Designing an antibody Fv against the propanediol utilization protein PduU

The site on PduU from Peptoniphilaceae posed a problem of mixed chemistry. Aliphatic and aromatic side chains lay among acidic and basic ones, spread over helices, strands and loops. A binder had to cover nonpolar surface without leaving the neighbouring charges deprived of both water and a partner.

Target sequence: MKKLKRTIQEGVPAKQITMLHLIASPDPVLYQKVLIDPKRALGIINMSPWEGAIIAADLADKAAPIEIKLVDRFKGVVFIQGDRDSVYTALDRVRRVFDSDYGYTVPSVTES

Starting design: VH: EVQLVQSGAEVKKPGESLKISCKGSGYTFTHYMIGWVRQMPGKGLEWMGIIAPGYDYTRYSPSFQGQVTISADKSITTAYLQWSSLKASDTAMYYCAREDSHDGRGAFDLWGQGTLVTVSS VL: DIVMTQTPLSSPVTLGQPASISCRSSQSLQNFFGGNPLSWLQQRPGQPPRLLIYEASNRFSGVPDRFSGSGAGTDFTLKISRVEAEDVGVYYCMQPLQLQTTFGGGTKVEIK

The two are predicted to dock like this:
């Protein structure tokens, strides 16, 4: 089982990424607070426990040429933008590292 | 008992190395970040940096990058702050503090007692 | 960096009278979800800091109800409705919005 590095602890939420999603042509009207560029793909990461969002943003930024649009470390949300392939690469890197190194339950990257 | 217990006061000479500790107990160590805060005599609080022990992830204030090393040992639930070569200007009180970001709190809800470091020429 | 400016630097107060401390940030602290992650700390003489208020207005466990916080965006206030002898100390605001935390310069509350 790949969970040998994960510590199970009483009273702590399970480590999970709840969303890894790529929107190829985002509508900026839907995300006005974040100033979304409609010419670039949007990547969305959501997770629990929420402190992982800072680490996820750092990993995403190092994995591919993307721009961090939002990090809400208190709600576990990260928005990234870049070309479609860069966004996918960043999301997949986050997925793999959180699964292998941090013991998160992770979803597949989804696209719309 | 949920607490952070810091190592005792230090009196050192310039050029000496030092590693001070902050042991967390009564809570799940790897689920919180630990920050280090300096308070020079008669002065305010300065954020030095933070570690997420569950991710082996560390970040420093630009003012302290390269000046200190922050680390942790998860097996004994302890965070560390260390200098390779102390200066007289490092004389200060050093606090560790746990950051609780759960439920949107975003606050240092637990503080160590402080470690006084005196570096005299 | 987000600069936190506190006023006044010193607040001498007669026992039983109110005290009011202001904290202003160089940029809005409002997060994506409308929250304001601004904390107030108390440092009594010779003691470590302790948390009083989080998320601008939420009283931390064990903090007396004479302490209240308010504000949003760039302007925040801590009020002590009736100052007691044990309230002597230095009060700091801090913003944890970014990973790099910044503190206000402190406000000394003293009896006189």

Binder residues are marked HC for the heavy chain and LC for the light chain, and numbering is sequential along each chain. All structures and effects on binding were computed rather than measured.

1. The first candidate combined LC F32->L and LC P96->G. The phenylalanine had rested against target K33, V34, L70 and F79, and the proline against target F74, with backbone hydrogen bonds to target K33 and R73 respectively. In a word, predicted binding was worse, and the starting design was retained. No reliable pose emerged. A smaller hydrophobic side chain and a more flexible loop were both plausible causes.

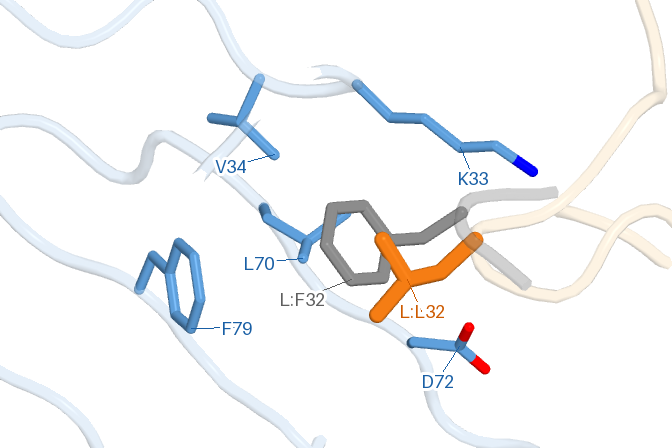
LC F32->L is shown beside target K33, V34, L70 and F79, with the old side chain gray, the new one orange and target residues blue. The close-ups each come from a single predicted structure, whose polar contacts are dashed; the text counts only contacts that most of the models share.

2. HC Y55->M and HC Y57->R replaced two CDR-H2 tyrosines. The first had contacted target E51, G52, I55, Y102 and Y104, hydrogen bonding to the last, while the second had covered target I54, I55 and D58. The pair was predicted to give a far poorer binder than the starting design and was discarded. The complex could not be modelled with confidence, but two rings lying over the target isoleucines were probably hard to replace with flexible chains.

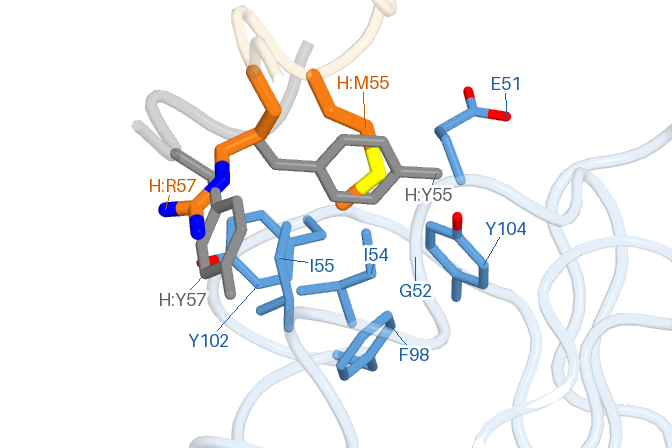
HC Y55->M and HC Y57->R are shown with target E51, I54, I55, Y102 and Y104.

3. HC T30->Y altered a residue with no stable contact, and HC G106->S one that only grazed target F74. Modelled binding after these changes was about the same, and neither was kept. The serine settled against target F74, while the tyrosine found no lasting partner. Gains elsewhere, including LC N31 against target F74, may have been offset by LC P96 losing its contact with that ring.

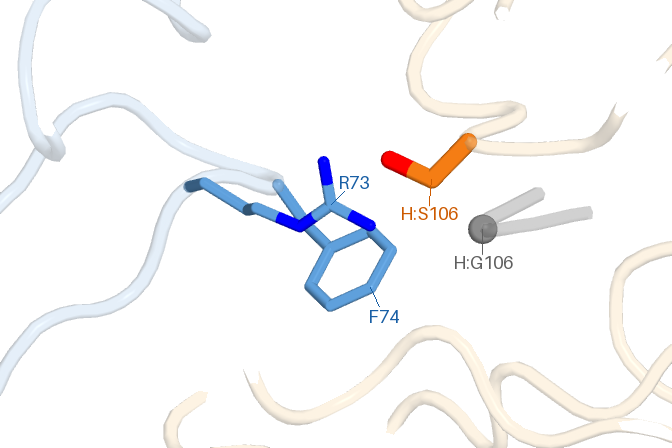
HC G106->S is shown beside target R73 and F74.

4. HC E99->D shortened an acid that formed a salt bridge with target R73, and HC D100->N neutralized a neighbour with no persistent contact. Introduced together, they improved predicted binding and were carried forward. The aspartate preserved the bridge, the asparagine remained uninvolved, and HC H102 gained a hydrogen bond to target E51. CDR-H3 may have seated more favorably, although neither change could be credited alone.

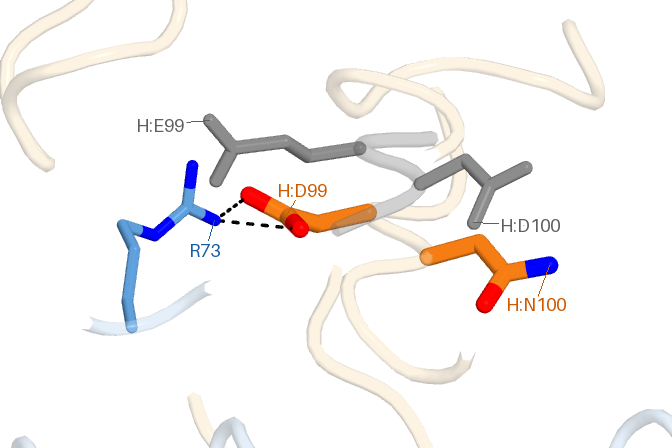
HC E99->D and HC D100->N are shown with target R73.

5. LC F32->Y added a hydroxyl to the ring lying against target K33, V34, L70 and F79. The computed effect was best summed up as neutral, and phenylalanine stayed. Tyrosine reproduced both the packing and the backbone hydrogen bond to target K33, which suggested that the ring did the work and the hydroxyl was merely tolerated.

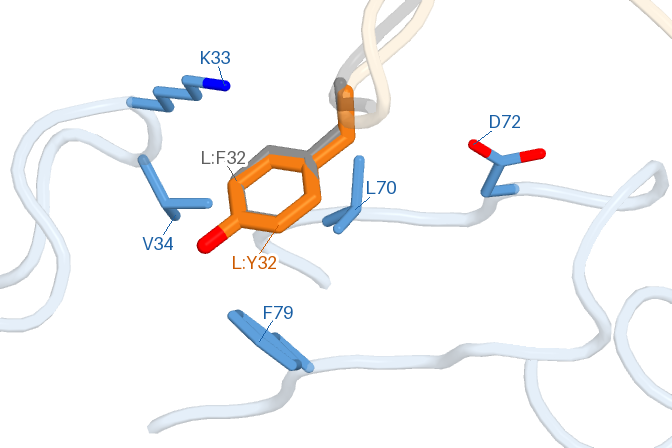
LC F32->Y is shown among target K33, V34, L70 and F79.

6. HC S101->Y and HC H102->W enlarged adjacent CDR-H3 residues. The serine had hydrogen bonded to target R73 and touched F74; the histidine had hydrogen bonded to target E51 and touched P13 and P49. This candidate was expected to bind less well than the best design so far and was set aside. The tyrosine spread over target W50, E51, R73 and F74, and the tryptophan over target G11, V12, P13 and P49. Both hydrogen bonds disappeared, however, and broader coverage apparently did not compensate.

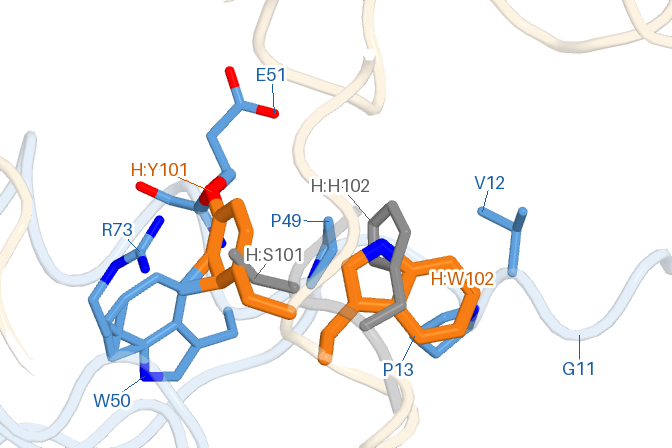
HC S101->Y and HC H102->W are shown with target V12, P13, P49, W50, E51 and R73.

7. LC F32->Q put an amide in place of the ring contacting target K33, V34, L70 and F79, while LC L99->V shortened a side chain touching target I54. Binding after these changes was predicted to fall, and both were dropped. Valine still reached target I54, but glutamine lost target F79 and the backbone hydrogen bond to K33. A polar group probably suited this largely hydrophobic patch poorly, though the valine may also have contributed.

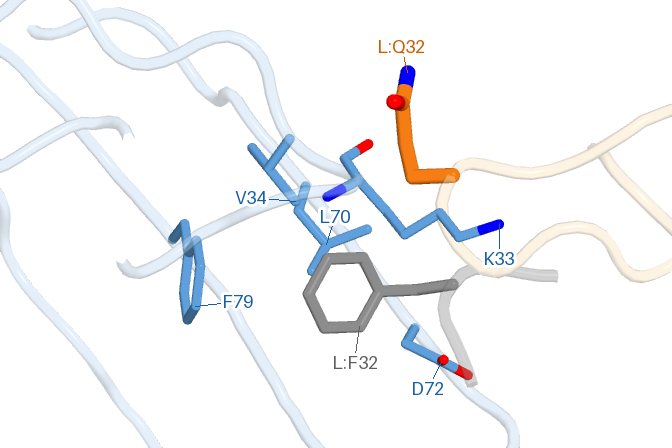
LC F32->Q is shown beside target K33, V34, L70 and F79.

8. HC A52->L enlarged a residue that just reached target I55, and HC H102->G removed the side chain engaging target P13, P49 and E51. In this binder, the pair impaired modelled binding and was not adopted. Leucine met target I54 and I55, but HC Y57 lost target D58, and glycine only brushed target W50 and E51. Either the missing histidine or crowding in CDR-H2 could have been responsible.

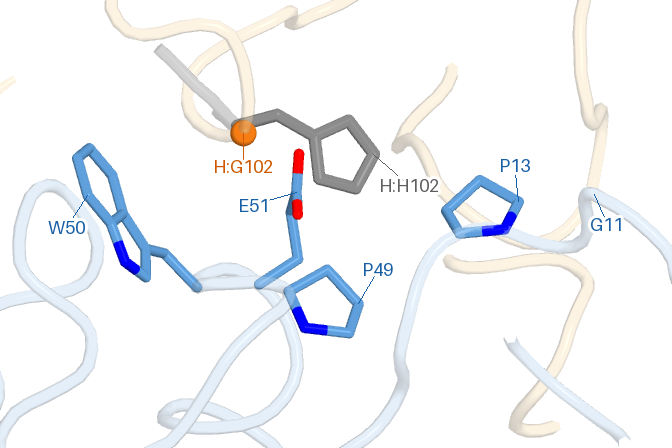
HC H102->G is shown with target P13, P49, W50 and E51.

9. HC H102->S changed only the histidine, which lay against target P13 and P49 and hydrogen bonded to E51. The prediction, in a word, was worse, so histidine remained. Serine made only glancing contacts and lacked the hydrogen bond. Taken with the tryptophan and glycine candidates, this suggested that histidine offered a useful combination of reach and polarity.

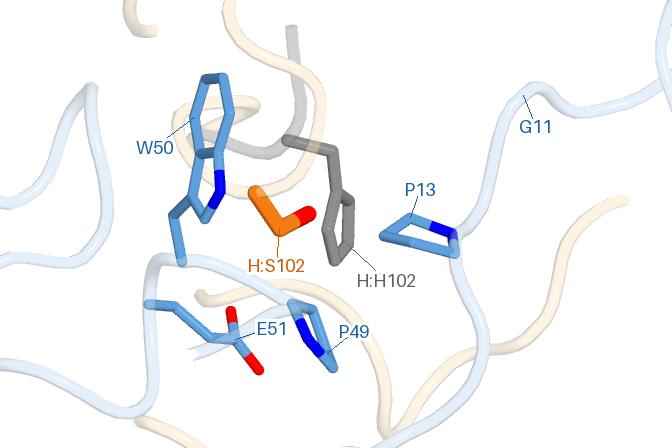
HC H102->S is shown with target P13, P49, W50 and E51.

10. HC M33->Y replaced a residue in marginal contact with target E51, I54 and R73, and LC P96->M replaced the proline engaging target R73 and F74. The model made this a likely poorer binder than the best design so far, and it was rejected. Tyrosine lay against target E51 and hydrogen bonded to its backbone. Methionine retained target F74 but lost the backbone hydrogen bond to R73, and HC H31 parted from target V12. As in the glycine candidate, the loop may have missed proline's rigidity.

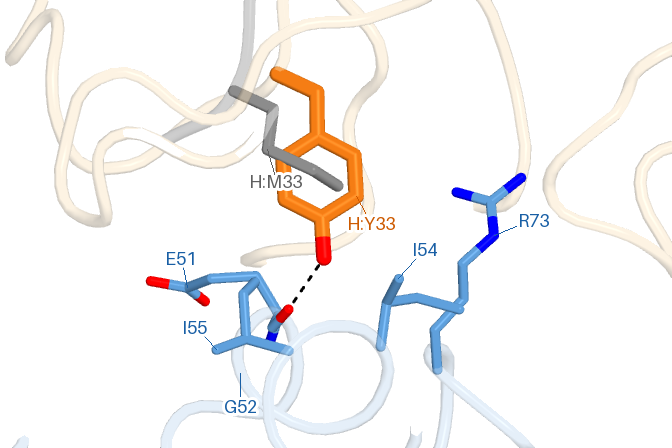
HC M33->Y is shown near target E51, I54, I55 and R73.

11. HC H31->D introduced an acid where histidine touched target V12, and LC P37->Y an aromatic ring where proline touched target F74. Computed binding after these changes improved, and both were carried forward. Each new residue kept its predecessor's partner, while target D72 gained a hydrogen bond from LC N31 and a backbone hydrogen bond with LC F32. A better seated CDR-L1 was a plausible explanation, but the two changes were not separated.

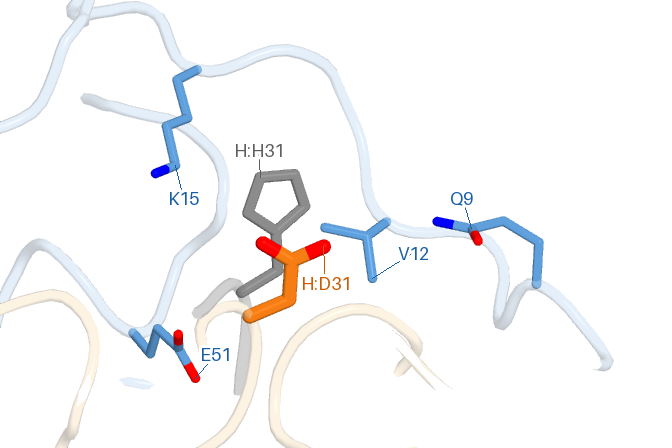
HC H31->D is shown with target Q9, V12, K15 and E51.

12. HC A107->S added a hydroxyl to a residue at the fringe of target R73 and F74. Its introduction had essentially no effect on predicted binding, and alanine was retained. Serine formed no consistent contact, so the position seemed too peripheral for so small a change to matter.

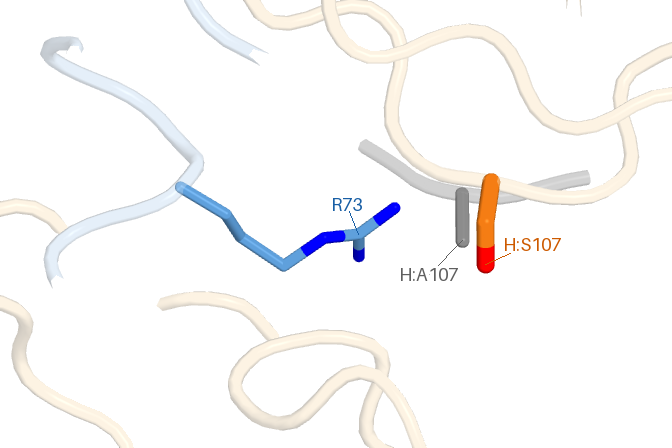
HC A107->S is shown near target R73.

13. HC Y32->R exchanged a ring resting on target V12 for a long, basic side chain. The modelled result was, in a word, better, and this became the best design so far. Arginine hydrogen bonded to the backbone of target Q9 and E10, and HC V2 gained contact with target E10, although HC H102 lost target P49. The guanidinium group probably supplied hydrogen bond donors suited to the carbonyls of this target loop.

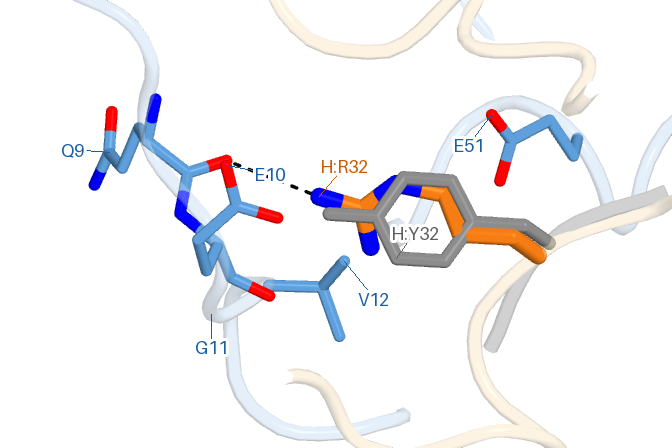
HC Y32->R is shown beside target Q9, E10, G11 and V12.

14. HC D99->A removed the carboxylate paired with target R73. The candidate was predicted to be a poorer binder than the best design so far and was discarded. Alanine held no stable contact with the target, which pointed to the lost salt bridge as the cause.

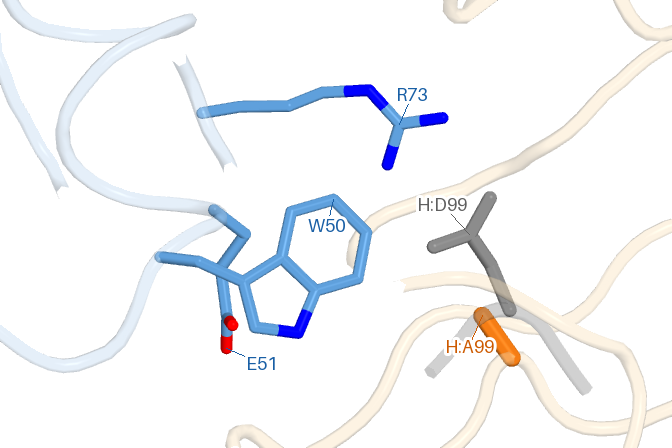
HC D99->A is shown with target W50, E51 and R73.

15. HC D99->Q replaced the same partner of target R73 with a longer, neutral amide. Binding after the change was reduced in the model, and aspartate stayed. Glutamine only skimmed target E51 and R73. Other CDR-H3 residues gained contacts, but LC N31 and LC F32 lost interactions with target D72, and the latter also with target F79. Polarity alone appeared unable to substitute for negative charge.

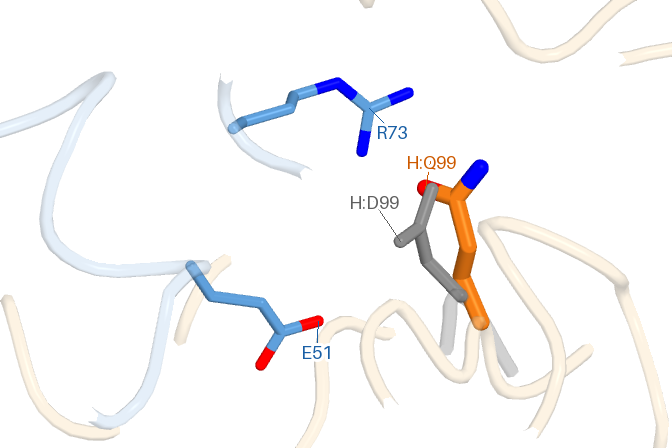
HC D99->Q is shown with target E51 and R73.

16. LC Y37->D replaced the ring against target F74 with an acid, and LC L99->F enlarged the residue on target I54. Together they severely impaired predicted binding, and neither was kept. Phenylalanine reached target I54, A57 and V71. Aspartate still touched target F74 but sat near the like charge of target D72, which lost its hydrogen bond to LC N31 and its contact with LC F33. Repulsion plausibly disturbed CDR-L1, although a cost from the bulkier phenylalanine could not be excluded.

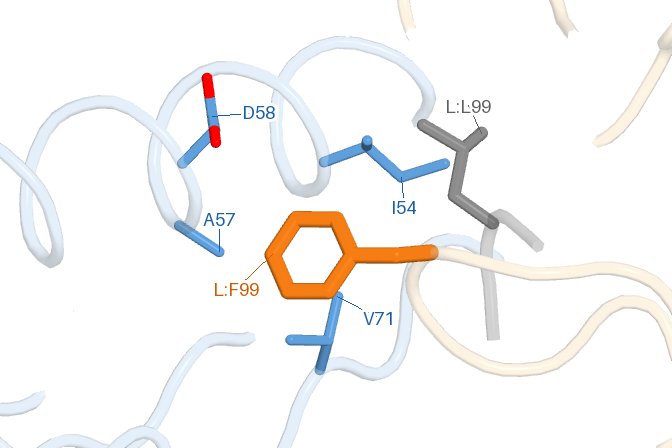
LC L99->F is shown with target I54, A57, D58 and V71, with the old binder superimposed on the new pose.

17. LC Q98->D placed an acid where glutamine had lightly touched target R73. Put in a word, expected binding was worse, and the change was dropped. Aspartate formed neither a salt bridge nor any other lasting contact, while HC S101 gained contact with target E51. The contacts did not explain the decline.

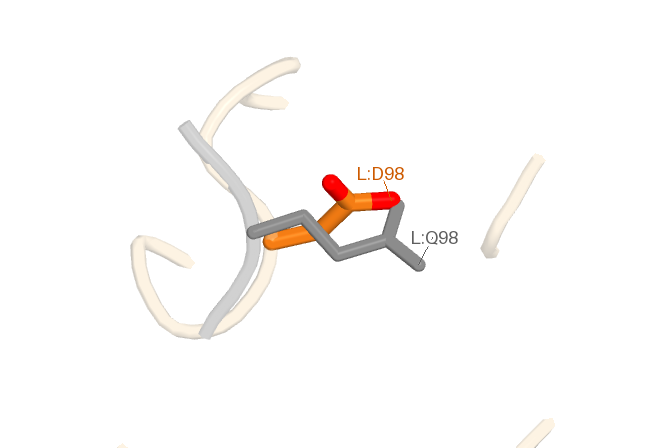
LC Q98->D is shown with no target residue close enough to be drawn.

The best design overall was candidate 13, which carried HC H31->D, HC Y32->R, HC E99->D, HC D100->N and LC P37->Y. It was predicted to bind far better than the starting design, and its interface was modelled with confidence.

Final design: VH: EVQLVQSGAEVKKPGESLKISCKGSGYTFTDRMIGWVRQMPGKGLEWMGIIAPGYDYTRYSPSFQGQVTISADKSITTAYLQWSSLKASDTAMYYCARDNSHDGRGAFDLWGQGTLVTVSS VL: DIVMTQTPLSSPVTLGQPASISCRSSQSLQNFFGGNYLSWLQQRPGQPPRLLIYEASNRFSGVPDRFSGSGAGTDFTLKISRVEAEDVGVYYCMQPLQLQTTFGGGTKVEIK

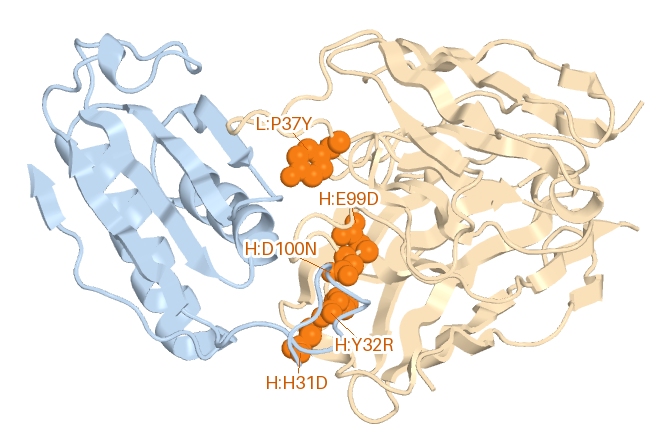
The final complex is shown with the target pale blue, the binder pale orange and the side chains that differ from the start as orange spheres.

The predictions favored aromatic cover on the target's nonpolar patches: HC Y55 and HC Y57 over target I54, I55, Y102 and Y104, and phenylalanine or tyrosine at LC 32 against target V34, L70 and F79. The target segment from D72 to F74 was held by LC N31, F32, F33, Y37 and P96, while HC D31 met target V12 and LC L99 met target I54. Much of the evidence for these positions came from paired changes.

The clearest preferences were polar: an acid at HC 99 for target R73, histidine at HC 102 near target P13 and E51, and arginine at HC 32 for the backbone of target Q9 and E10. The predictions argued against neutralizing HC 99, shrinking HC 102 or placing aspartate at LC 98. Less directly, they also disfavored an acid beside target D72, loss of the interfacial rings or LC P96, and bulk gained at the expense of hydrogen bonds.